# Shaping a nanobody against an OsmC family peroxiredoxin

Our target is an OsmC family peroxiredoxin from an Acidobacteriota bacterium. The site spans helical surface and neighbouring loops, and mixes hydrophobic side chains with charged ones.

The target sequence: MDDEQGNSGAKPIELALLALGGCTGFDVITILRKMRQPVVGYDIELHAQQRSEPPRVFTHVTIKHKLSGRIKPEALEKAIHLSETRYCSVSAMIAKTAKIETTFEIIPETEAAGE

The starting nanobody: QVQLQESGGGLVQAGGSLRLSCAASGSISSDNIMTWYRQAPGKQREWVATMDDDGDTDYASSVEGRFTLSRDNAKNTVYLQMNSLKPEDTAVYYCNLFQGMRDYWGQGTQVTVSS

Predicted complex (target, then binder):
């Protein structure tokens, strides 16, 4: 039943989105560390759209990996690729019903001063 | 399960060379990261060199220009060619393989460089 108020999605579904961020974030930071990439800061932005009819599963998810430090873009791309294709269980589960689009942004630690 | 075997250690005069081998057996993934570490008596373990699955290498500043990583994919073996050895290079050398979000360690091989 969709009540007459049309409120936002259920709180449990938001935890599933956070689990995606935690899962792939753990993979990425671990792999980058093994590749000797110095990460100073790391944030993940997550956004999702849900199906209009119950069950209101995710249909589209966007993930933006925001890192600061002296990190090679190709190393970050590899870490993300490995997480999404090999390691992240949550990503693999969600990808069965949702399109996942992933981007990243690297901010050198001194970027504000030297850009 | 993965097993690692280091070999090629020994006693060598300063200025000499040694070639260490790390042979991996078991279920070896093509996207592994192989790393050499070393530990001198009474010291903390020190990173030496890393090779990713694409063959990209990185070296500690103390060994750069003297040590070279190479790999034989058919044998699942990584080599550490150590040239211009110094007494400071004396340590137990450990091989690490990172795959499947897990670390696997060899038992180490002793390198002793006499003056």
């Amino acid at each position: 039943m969709d009540d007459e108020q049309g409120n936002s999605g259920a709180k449990p579904i938001e935890l599933a989105l956070l689990a995606l961020g935690g899962c792939t974030g753990f993979d990425v930071i671990t792999i980058l560390r093994k590749m000797r990439q110095p990460v100073v800061g790391y944030d993940i932005e997550l956004h999702a759209q849900q199906r209009s009819e119950p069950p209101r599963v995710f249909t589209h998810v966007t993930i933006k990996h925001k890192l600061s430090g002296r990190i090679k873009p190709e190393a970050l791309e590899k870490a993300i690729h490995l997480s999404e294709t090999r390691y992240c269980s949550v990503s693999a589960m969600i990808a069965k019903t949702a399109k996942i689009e992933t981007t990243f942004e690297i901010i050198p630690e001194t970027e504000a001063a030297g850009e | 399960q993965v097993q690692l075997q280091e070999s090629g250690g020994g006693l060598v005069q300063a200025g000499g060379s040694l070639r260490l081998s790390c042979a991996a057996s078991g279920s070896i993934s093509s996207d592994n990261i192989m790393t050499w570490y070393r530990q001198a008596p009474g010291k903390q373990r020190e990173w030496v060199a890393t090779m990713d699955d694409d063959g990209d290498t990185d070296y500690a500043s103390s060994v750069e220009g003297r040590f070279t990583l190479s790999r034989d994919n058919a044998k699942n073996t990584v080599y550490l060619q150590m040239n211009s050895l110094k007494p400071e290079d004396t340590a137990v050398y450990y091989c690490n393989l990172f795959q499947g979000m897990r670390d696997y360690w060899g038992q180490g091989t002793q390198v002793t460089v006499s003056s």

Every structure and binding effect here is a model's prediction, and none is an experimental finding. Numbering runs sequentially along each chain, without an antibody scheme.

At the start, the binder's CDR3 rests Met101 against the target's Phe26, Asp27, Thr30, Ile31 and Tyr87, while its Phe98 and Asp103 meet target Lys34. In CDR2, Asp52, Asp53 and Asp54 pair with target Lys78. CDR1's Asp31 reaches target Leu82 and Arg86, and framework Trp47 lies on target Arg36.

A script picks the changes, and each trial modifies the best binder so far, which we call the working design.

## Trial 1: S29A and F98Y

As far as predicted binding goes, S29A with F98Y is detrimental. In CDR1, position 29 only grazes target Arg86, before and after. In CDR3, tyrosine keeps phenylalanine's contact with target Lys34 but loses Thr30, so the added hydroxyl may fit poorly.

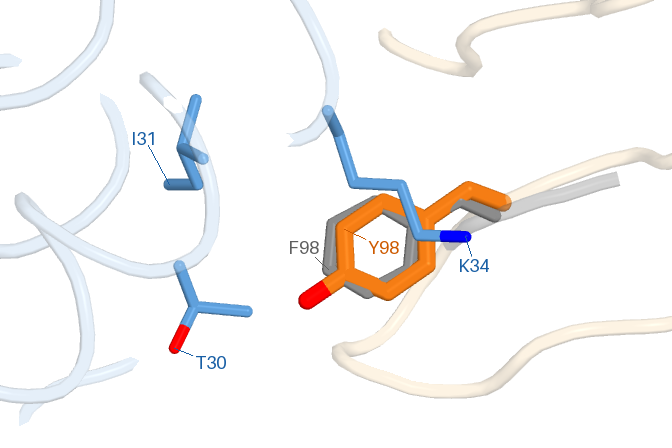
F98Y beside target Thr30, Ile31 and Lys34, with the old side chain gray, the new one orange and the target's residues blue. Each close-up shows one of several predicted models, with close polar atoms joined by dashes; only those that persist from model to model count as bonds in the text.

## Trial 2: G100D and M101F

After G100D and M101F, the binder shows about the same predicted affinity as the working design. Asp100 keeps glycine's backbone hydrogen bond to target Tyr87, bonds further to that tyrosine and forms a salt bridge with Arg86. Binder Phe101 covers methionine's patch except for target Phe26. The extra polar contacts bring no net benefit, and we keep neither change.

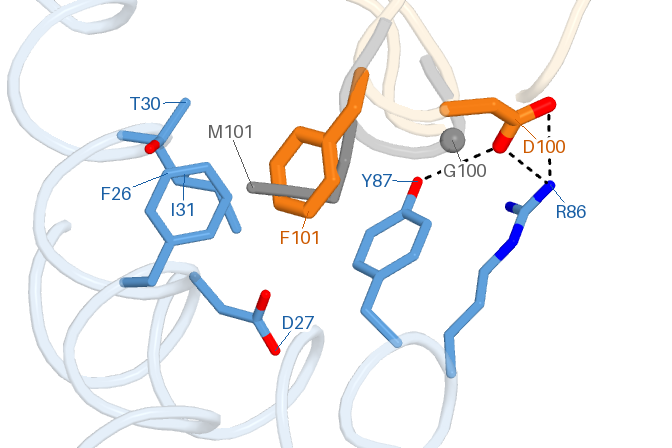
G100D and M101F near target Phe26, Ile31, Arg86 and Tyr87.

## Trial 3: D56L and M101F

The predicted outcome for D56L with M101F is a gain. In CDR2, Asp56 has no steady partner, whereas leucine settles against target Met35, Glu74 and Ala75, plausibly burying hydrophobic surface. Phe101 retains all of methionine's partners. The binder's Thr50, Thr57 and Asp58 also pick up target Met35, Lys72 and Gln37, respectively. Both changes go forward.

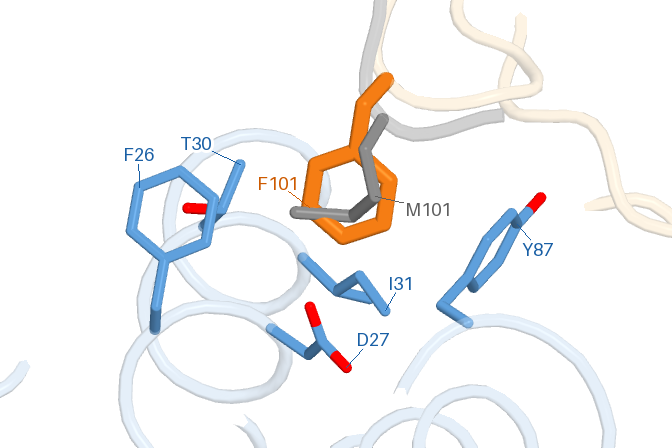
M101F among target Phe26, Asp27, Thr30, Ile31 and Tyr87.

## Trial 4: I33Q and F98Y

With I33Q and F98Y, predicted binding comes out far weaker than for the working design. CDR1's Ile33 had packed against target Lys34 and Met35, and Phe98 against Lys34. Making both more polar may spoil that packing, but the variant has no reliable pose to inspect.

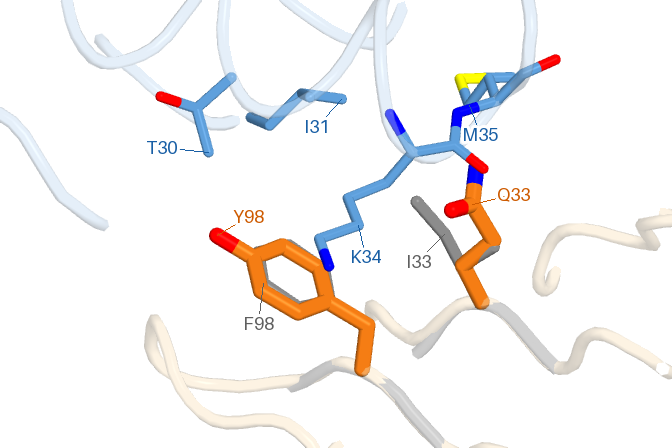
I33Q and F98Y laid onto the earlier design's pose, near target Lys34 and Met35.

## Trial 5: D31N, I33L and F98L

For predicted binding, D31N, I33L and F98L together are very detrimental. Asparagine removes the charge that paired with target Arg86, and the leucines reshape the side chains against Lys34 and Met35. These changes look conservative, yet the model cannot place the binder with confidence.

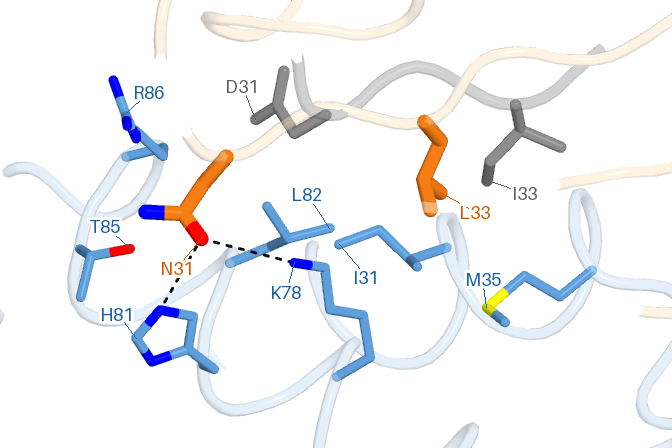
D31N and I33L with target Met35, Leu82 and Arg86.

## Trial 6: D31K, D54R and L56Y

After D31K, D54R and L56Y, expected affinity falls steeply, and no dependable pose emerges. Acids that paired with target Arg86 and Lys78 become positive, which probably invites repulsion. Tyrosine also brings a larger ring to leucine's place on target Met35.

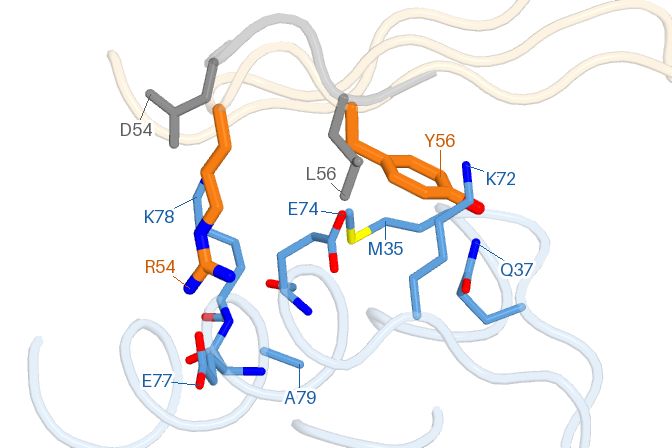
L56Y and D54R laid onto the earlier design's pose, near target Met35, Glu74 and Lys78.

## Trial 7: G100R and R102I

Against the working design, G100R with R102I is a predicted gain. Arg100 gives up glycine's backbone bond to target Tyr87 and puts a positive charge near Arg86, while CDR3 position 102 has no steady contact either way. The contacts do not explain this result. We carry both changes forward.

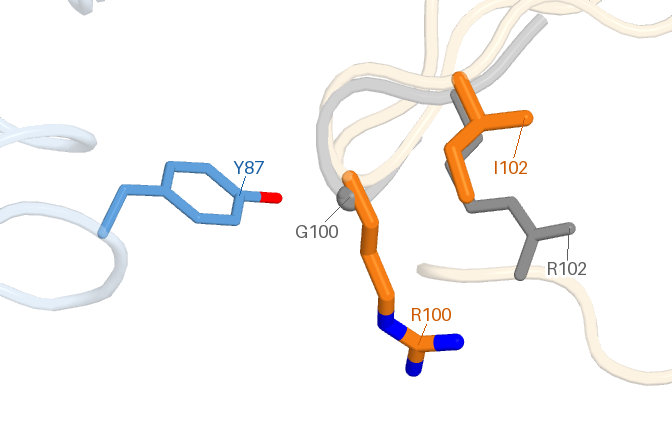
G100R and R102I near target Tyr87.

## Trial 8: R100G and F101M

With R100G and F101M, modelled binding comes out much weaker. Glycine recovers its backbone bond to target Tyr87, but methionine misses Asp27 and Ile31, which phenylalanine reached. The binder's Asp31, Ile33 and Thr50 lose contacts too, suggesting that these CDR3 residues help seat the other loops.

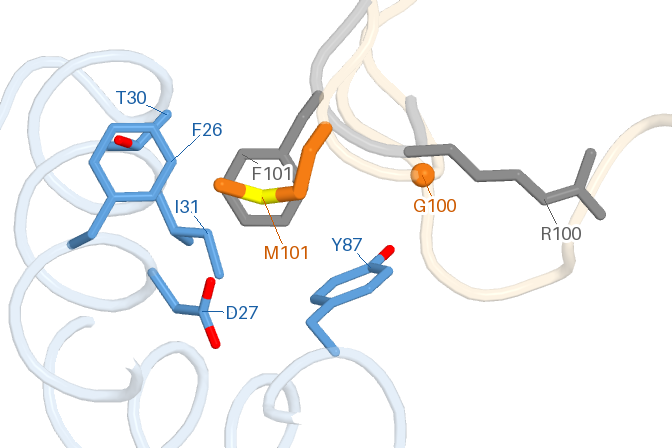
R100G and F101M beside target Asp27, Ile31 and Tyr87.

## Trial 9: S29P and F98Y

In binding terms, S29P with F98Y is predicted to be highly detrimental. Proline loses the hydrogen bond that Ser29 now makes to target Arg86. Tyr98 still meets target Lys34, but the binder's Phe101 slips off Asp27 and Ile31. Tyrosine at 98 has fared badly each time, though always alongside another change.

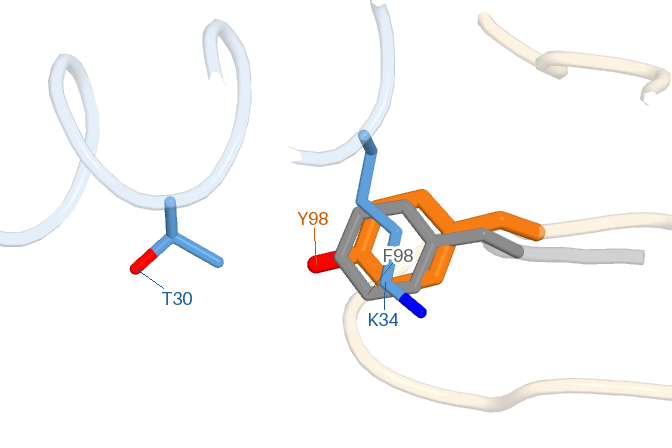
F98Y beside target Thr30 and Lys34.

## Trial 10: D31W, L56I and F101R

After D31W, L56I and F101R, the binder shows a large predicted loss of affinity. Tryptophan packs against target Ile31, Leu82 and Tyr87 but forfeits aspartate's polar bonds. Isoleucine keeps leucine's partners except target Lys72. Arg101 trades the ring's broad packing for a salt bridge with target Asp27, probably a poor exchange on so hydrophobic a patch.

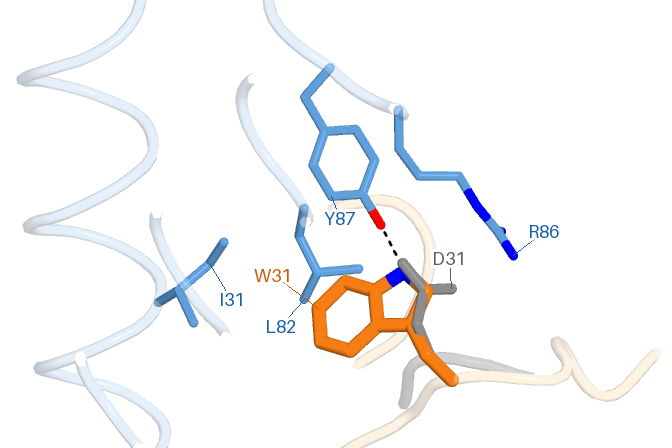
D31W among target Ile31, Leu82, Arg86 and Tyr87.

## Trial 11: L56D and F101M

The computed binding outcome for L56D with F101M is a heavy loss. Methionine touches the same target residues as phenylalanine, but aspartate abandons Met35, Lys72, Glu74 and Ala75. The binder's Ile33 also leaves target Met35. The contacts point toward position 56, without isolating it.

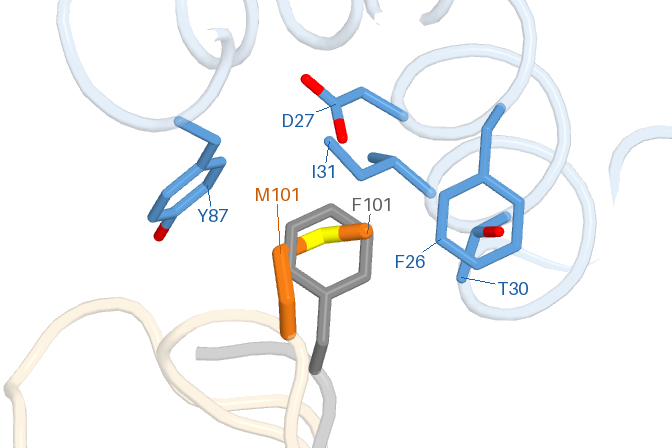
F101M against target Phe26, Asp27, Thr30, Ile31 and Tyr87.

## Trial 12: S29W, D52E and D103W

With S29W, D52E and D103W, predicted binding is far weaker, and the pose is uncertain. The tryptophans replace a hydrogen-bonding partner of target Arg86 and a salt-bridge partner of Lys34. Glutamate keeps its charge but may be too long for aspartate's place by target Met35 and Lys78.

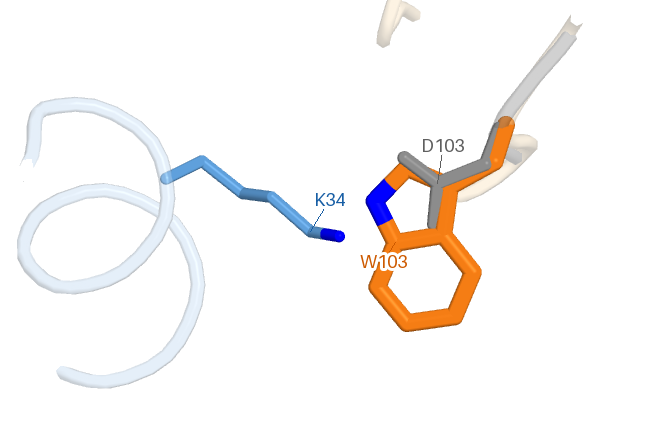
D103W laid onto the earlier design's pose, beside target Lys34.

## Trial 13: L56D and I102Q

As far as modelled binding goes, L56D with I102Q is detrimental. Neither residue at 102 holds on to the target. Asp56 again loses leucine's packing, and the binder's Ile33, Thr50 and Asp52 all leave target Met35. Leucine seems to support a whole cluster around that methionine.

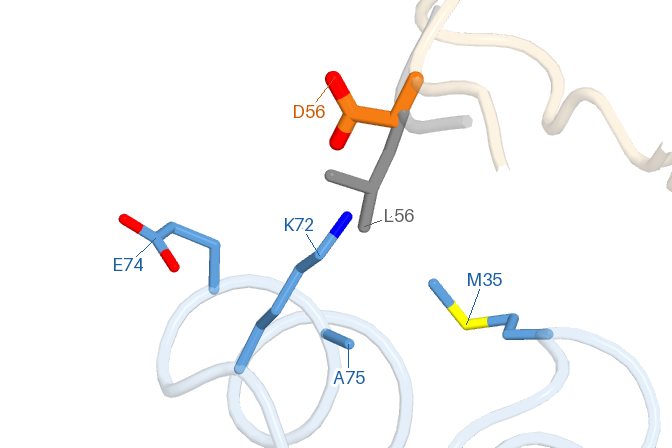
L56D near target Met35, Lys72, Glu74 and Ala75.

## Trial 14: D52F and R100Y

After D52F and R100Y, predicted affinity drops sharply. Tyrosine removes the like charge near target Arg86, but phenylalanine cannot make Asp52's salt bridge to Lys78 and may crowd Met35. Without a trustworthy pose, that reading stays tentative.

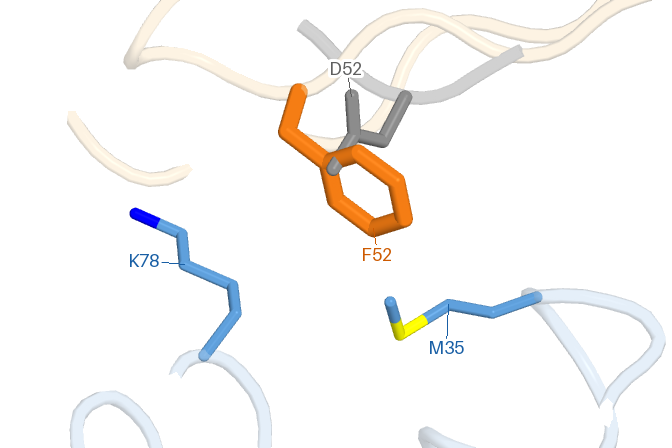
D52F beside target Met35 and Lys78.

## Trial 15: S29R, T35A and D58M

For S29R, T35A and D58M, the predicted binding outcome is a gain. In CDR2, Met58 exchanges aspartate's polar bonds to target Gln37 and Lys72 for packing on Arg36 and Lys72, whose long hydrocarbon stems may suit it. In CDR1, Ala35 drops a faint touch on target Lys34, and Arg29 swaps a hydrogen bond for a like charge near Arg86, hardly an obvious advantage. We cannot divide the credit, and all three go forward.

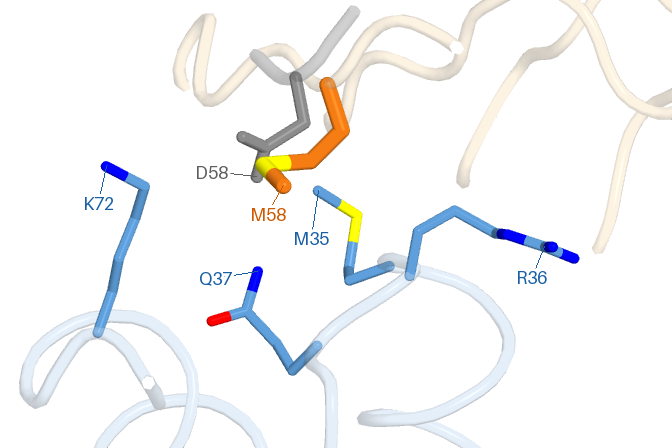
D58M beside target Arg36, Gln37 and Lys72.

## Trial 16: R29S and L56D

With R29S and L56D, computed binding comes out much weaker. Serine only brushes target Arg86. This time Asp56 finds a salt bridge with target Lys78, but leucine's packing disappears, and the binder's Ile33 and Thr50 leave Met35. The new bridge apparently cannot make up for what is lost.

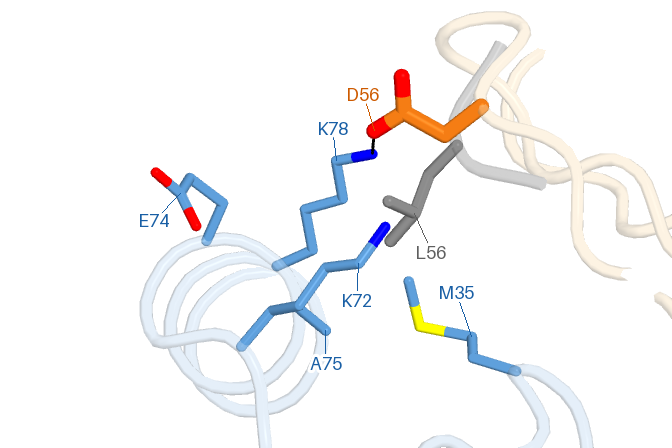
L56D among target Met35, Glu74, Ala75 and Lys78.

## Trial 17: I33W and D52A

For expected binding, I33W with D52A is strongly detrimental. Tryptophan extends beyond target Met35 to Ile31, Lys34 and Lys78, while alanine loses Asp52's hold on Met35 and Lys78. The binder's Asp31 also leaves target Leu82 and Tyr87, so the bulky ring may be displacing its neighbours.

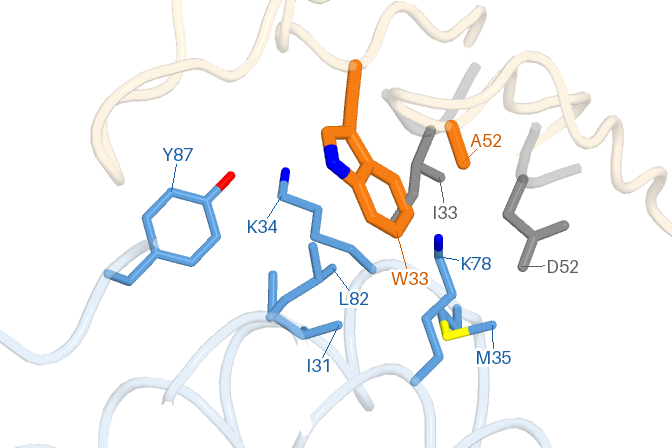
I33W and D52A near target Ile31, Lys34, Met35 and Lys78.

## Trial 18: D54W and M58D

After D54W and M58D, the binder shows a large loss in predicted affinity. Tryptophan lies against target Lys78 without pairing with its charge. Asp58 regains its bonds to target Gln37 and Lys72 but gives up packing on Arg36. Either exchange could be costly.

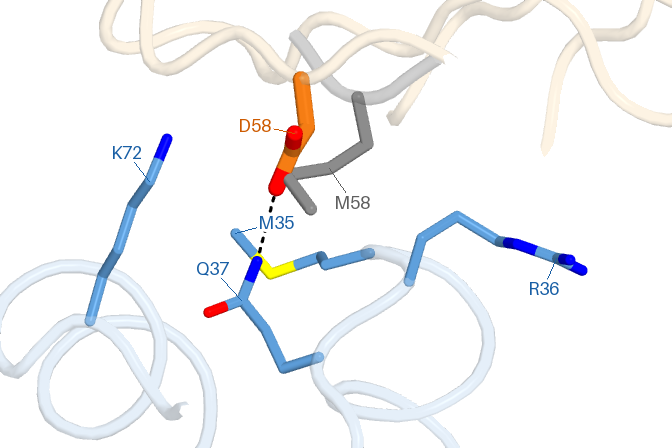
M58D beside target Arg36, Gln37 and Lys72.

## Trial 19: D31M and R100L

The modelled binding outcome for D31M with R100L is a large loss. Methionine packs on target His81 and Leu82 but loses aspartate's hydrogen bond to Tyr87. Arg100 by now packs on that tyrosine, as does leucine, which adds a backbone bond. Meanwhile the binder's Thr50 and Leu56 leave target Met35, hinting at a wider shift.

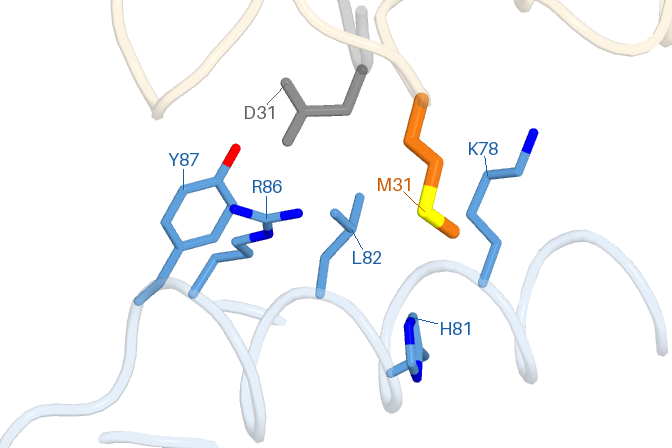
D31M near target His81, Leu82 and Tyr87.

## What this target asks of a binder

The best design comes from trial 15 and carries S29R, T35A, D56L, D58M, G100R, M101F and R102I. It is predicted to bind far better than the start, with a confidently modelled interface.

Its sequence: QVQLQESGGGLVQAGGSLRLSCAASGSIRSDNIMAWYRQAPGKQREWVATMDDDGLTMYASSVEGRFTLSRDNAKNTVYLQMNSLKPEDTAVYYCNLFQRFIDYWGQGTQVTVSS

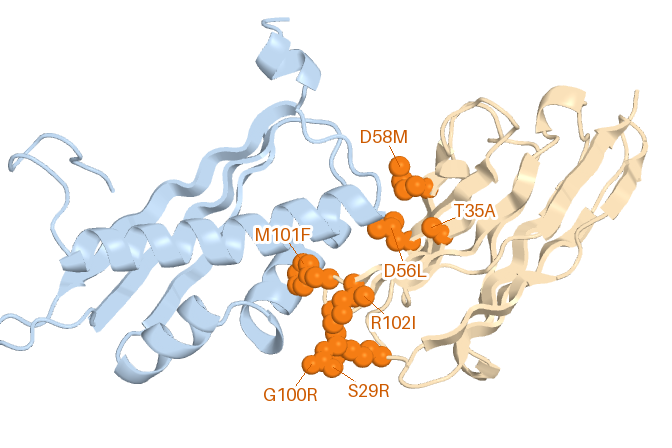
The final complex, with the target pale blue, the binder pale orange and side chains that differ from the start as orange spheres.

The predictions favor hydrophobic packing in two places. Binder Leu56 and Ile33, helped by Thr50, gather around target Met35, while Met58 and Trp47 lie on nearby Arg36. In CDR3, Phe101 covers target Thr30, Ile31 and Tyr87, and Phe98 rests on Lys34.

They also favor short acids: binder Asp52, Asp53 and Asp54 facing target Lys78, Asp103 facing Lys34, and Asp31 by Leu82 and Tyr87. The binder's Arg29, Ala35, Arg100 and Ile102 belong to improved designs, but their individual roles remain unclear.

Since changes always come in groups, the warnings are inferences. The predictions argue against aspartate at binder position 56, tyrosine at 98, arginine at 101, and replacing Ile33 or the acids that face Lys78 and Tyr87. Here, an extra salt bridge or a bigger ring seems a poor trade for packing that already fits.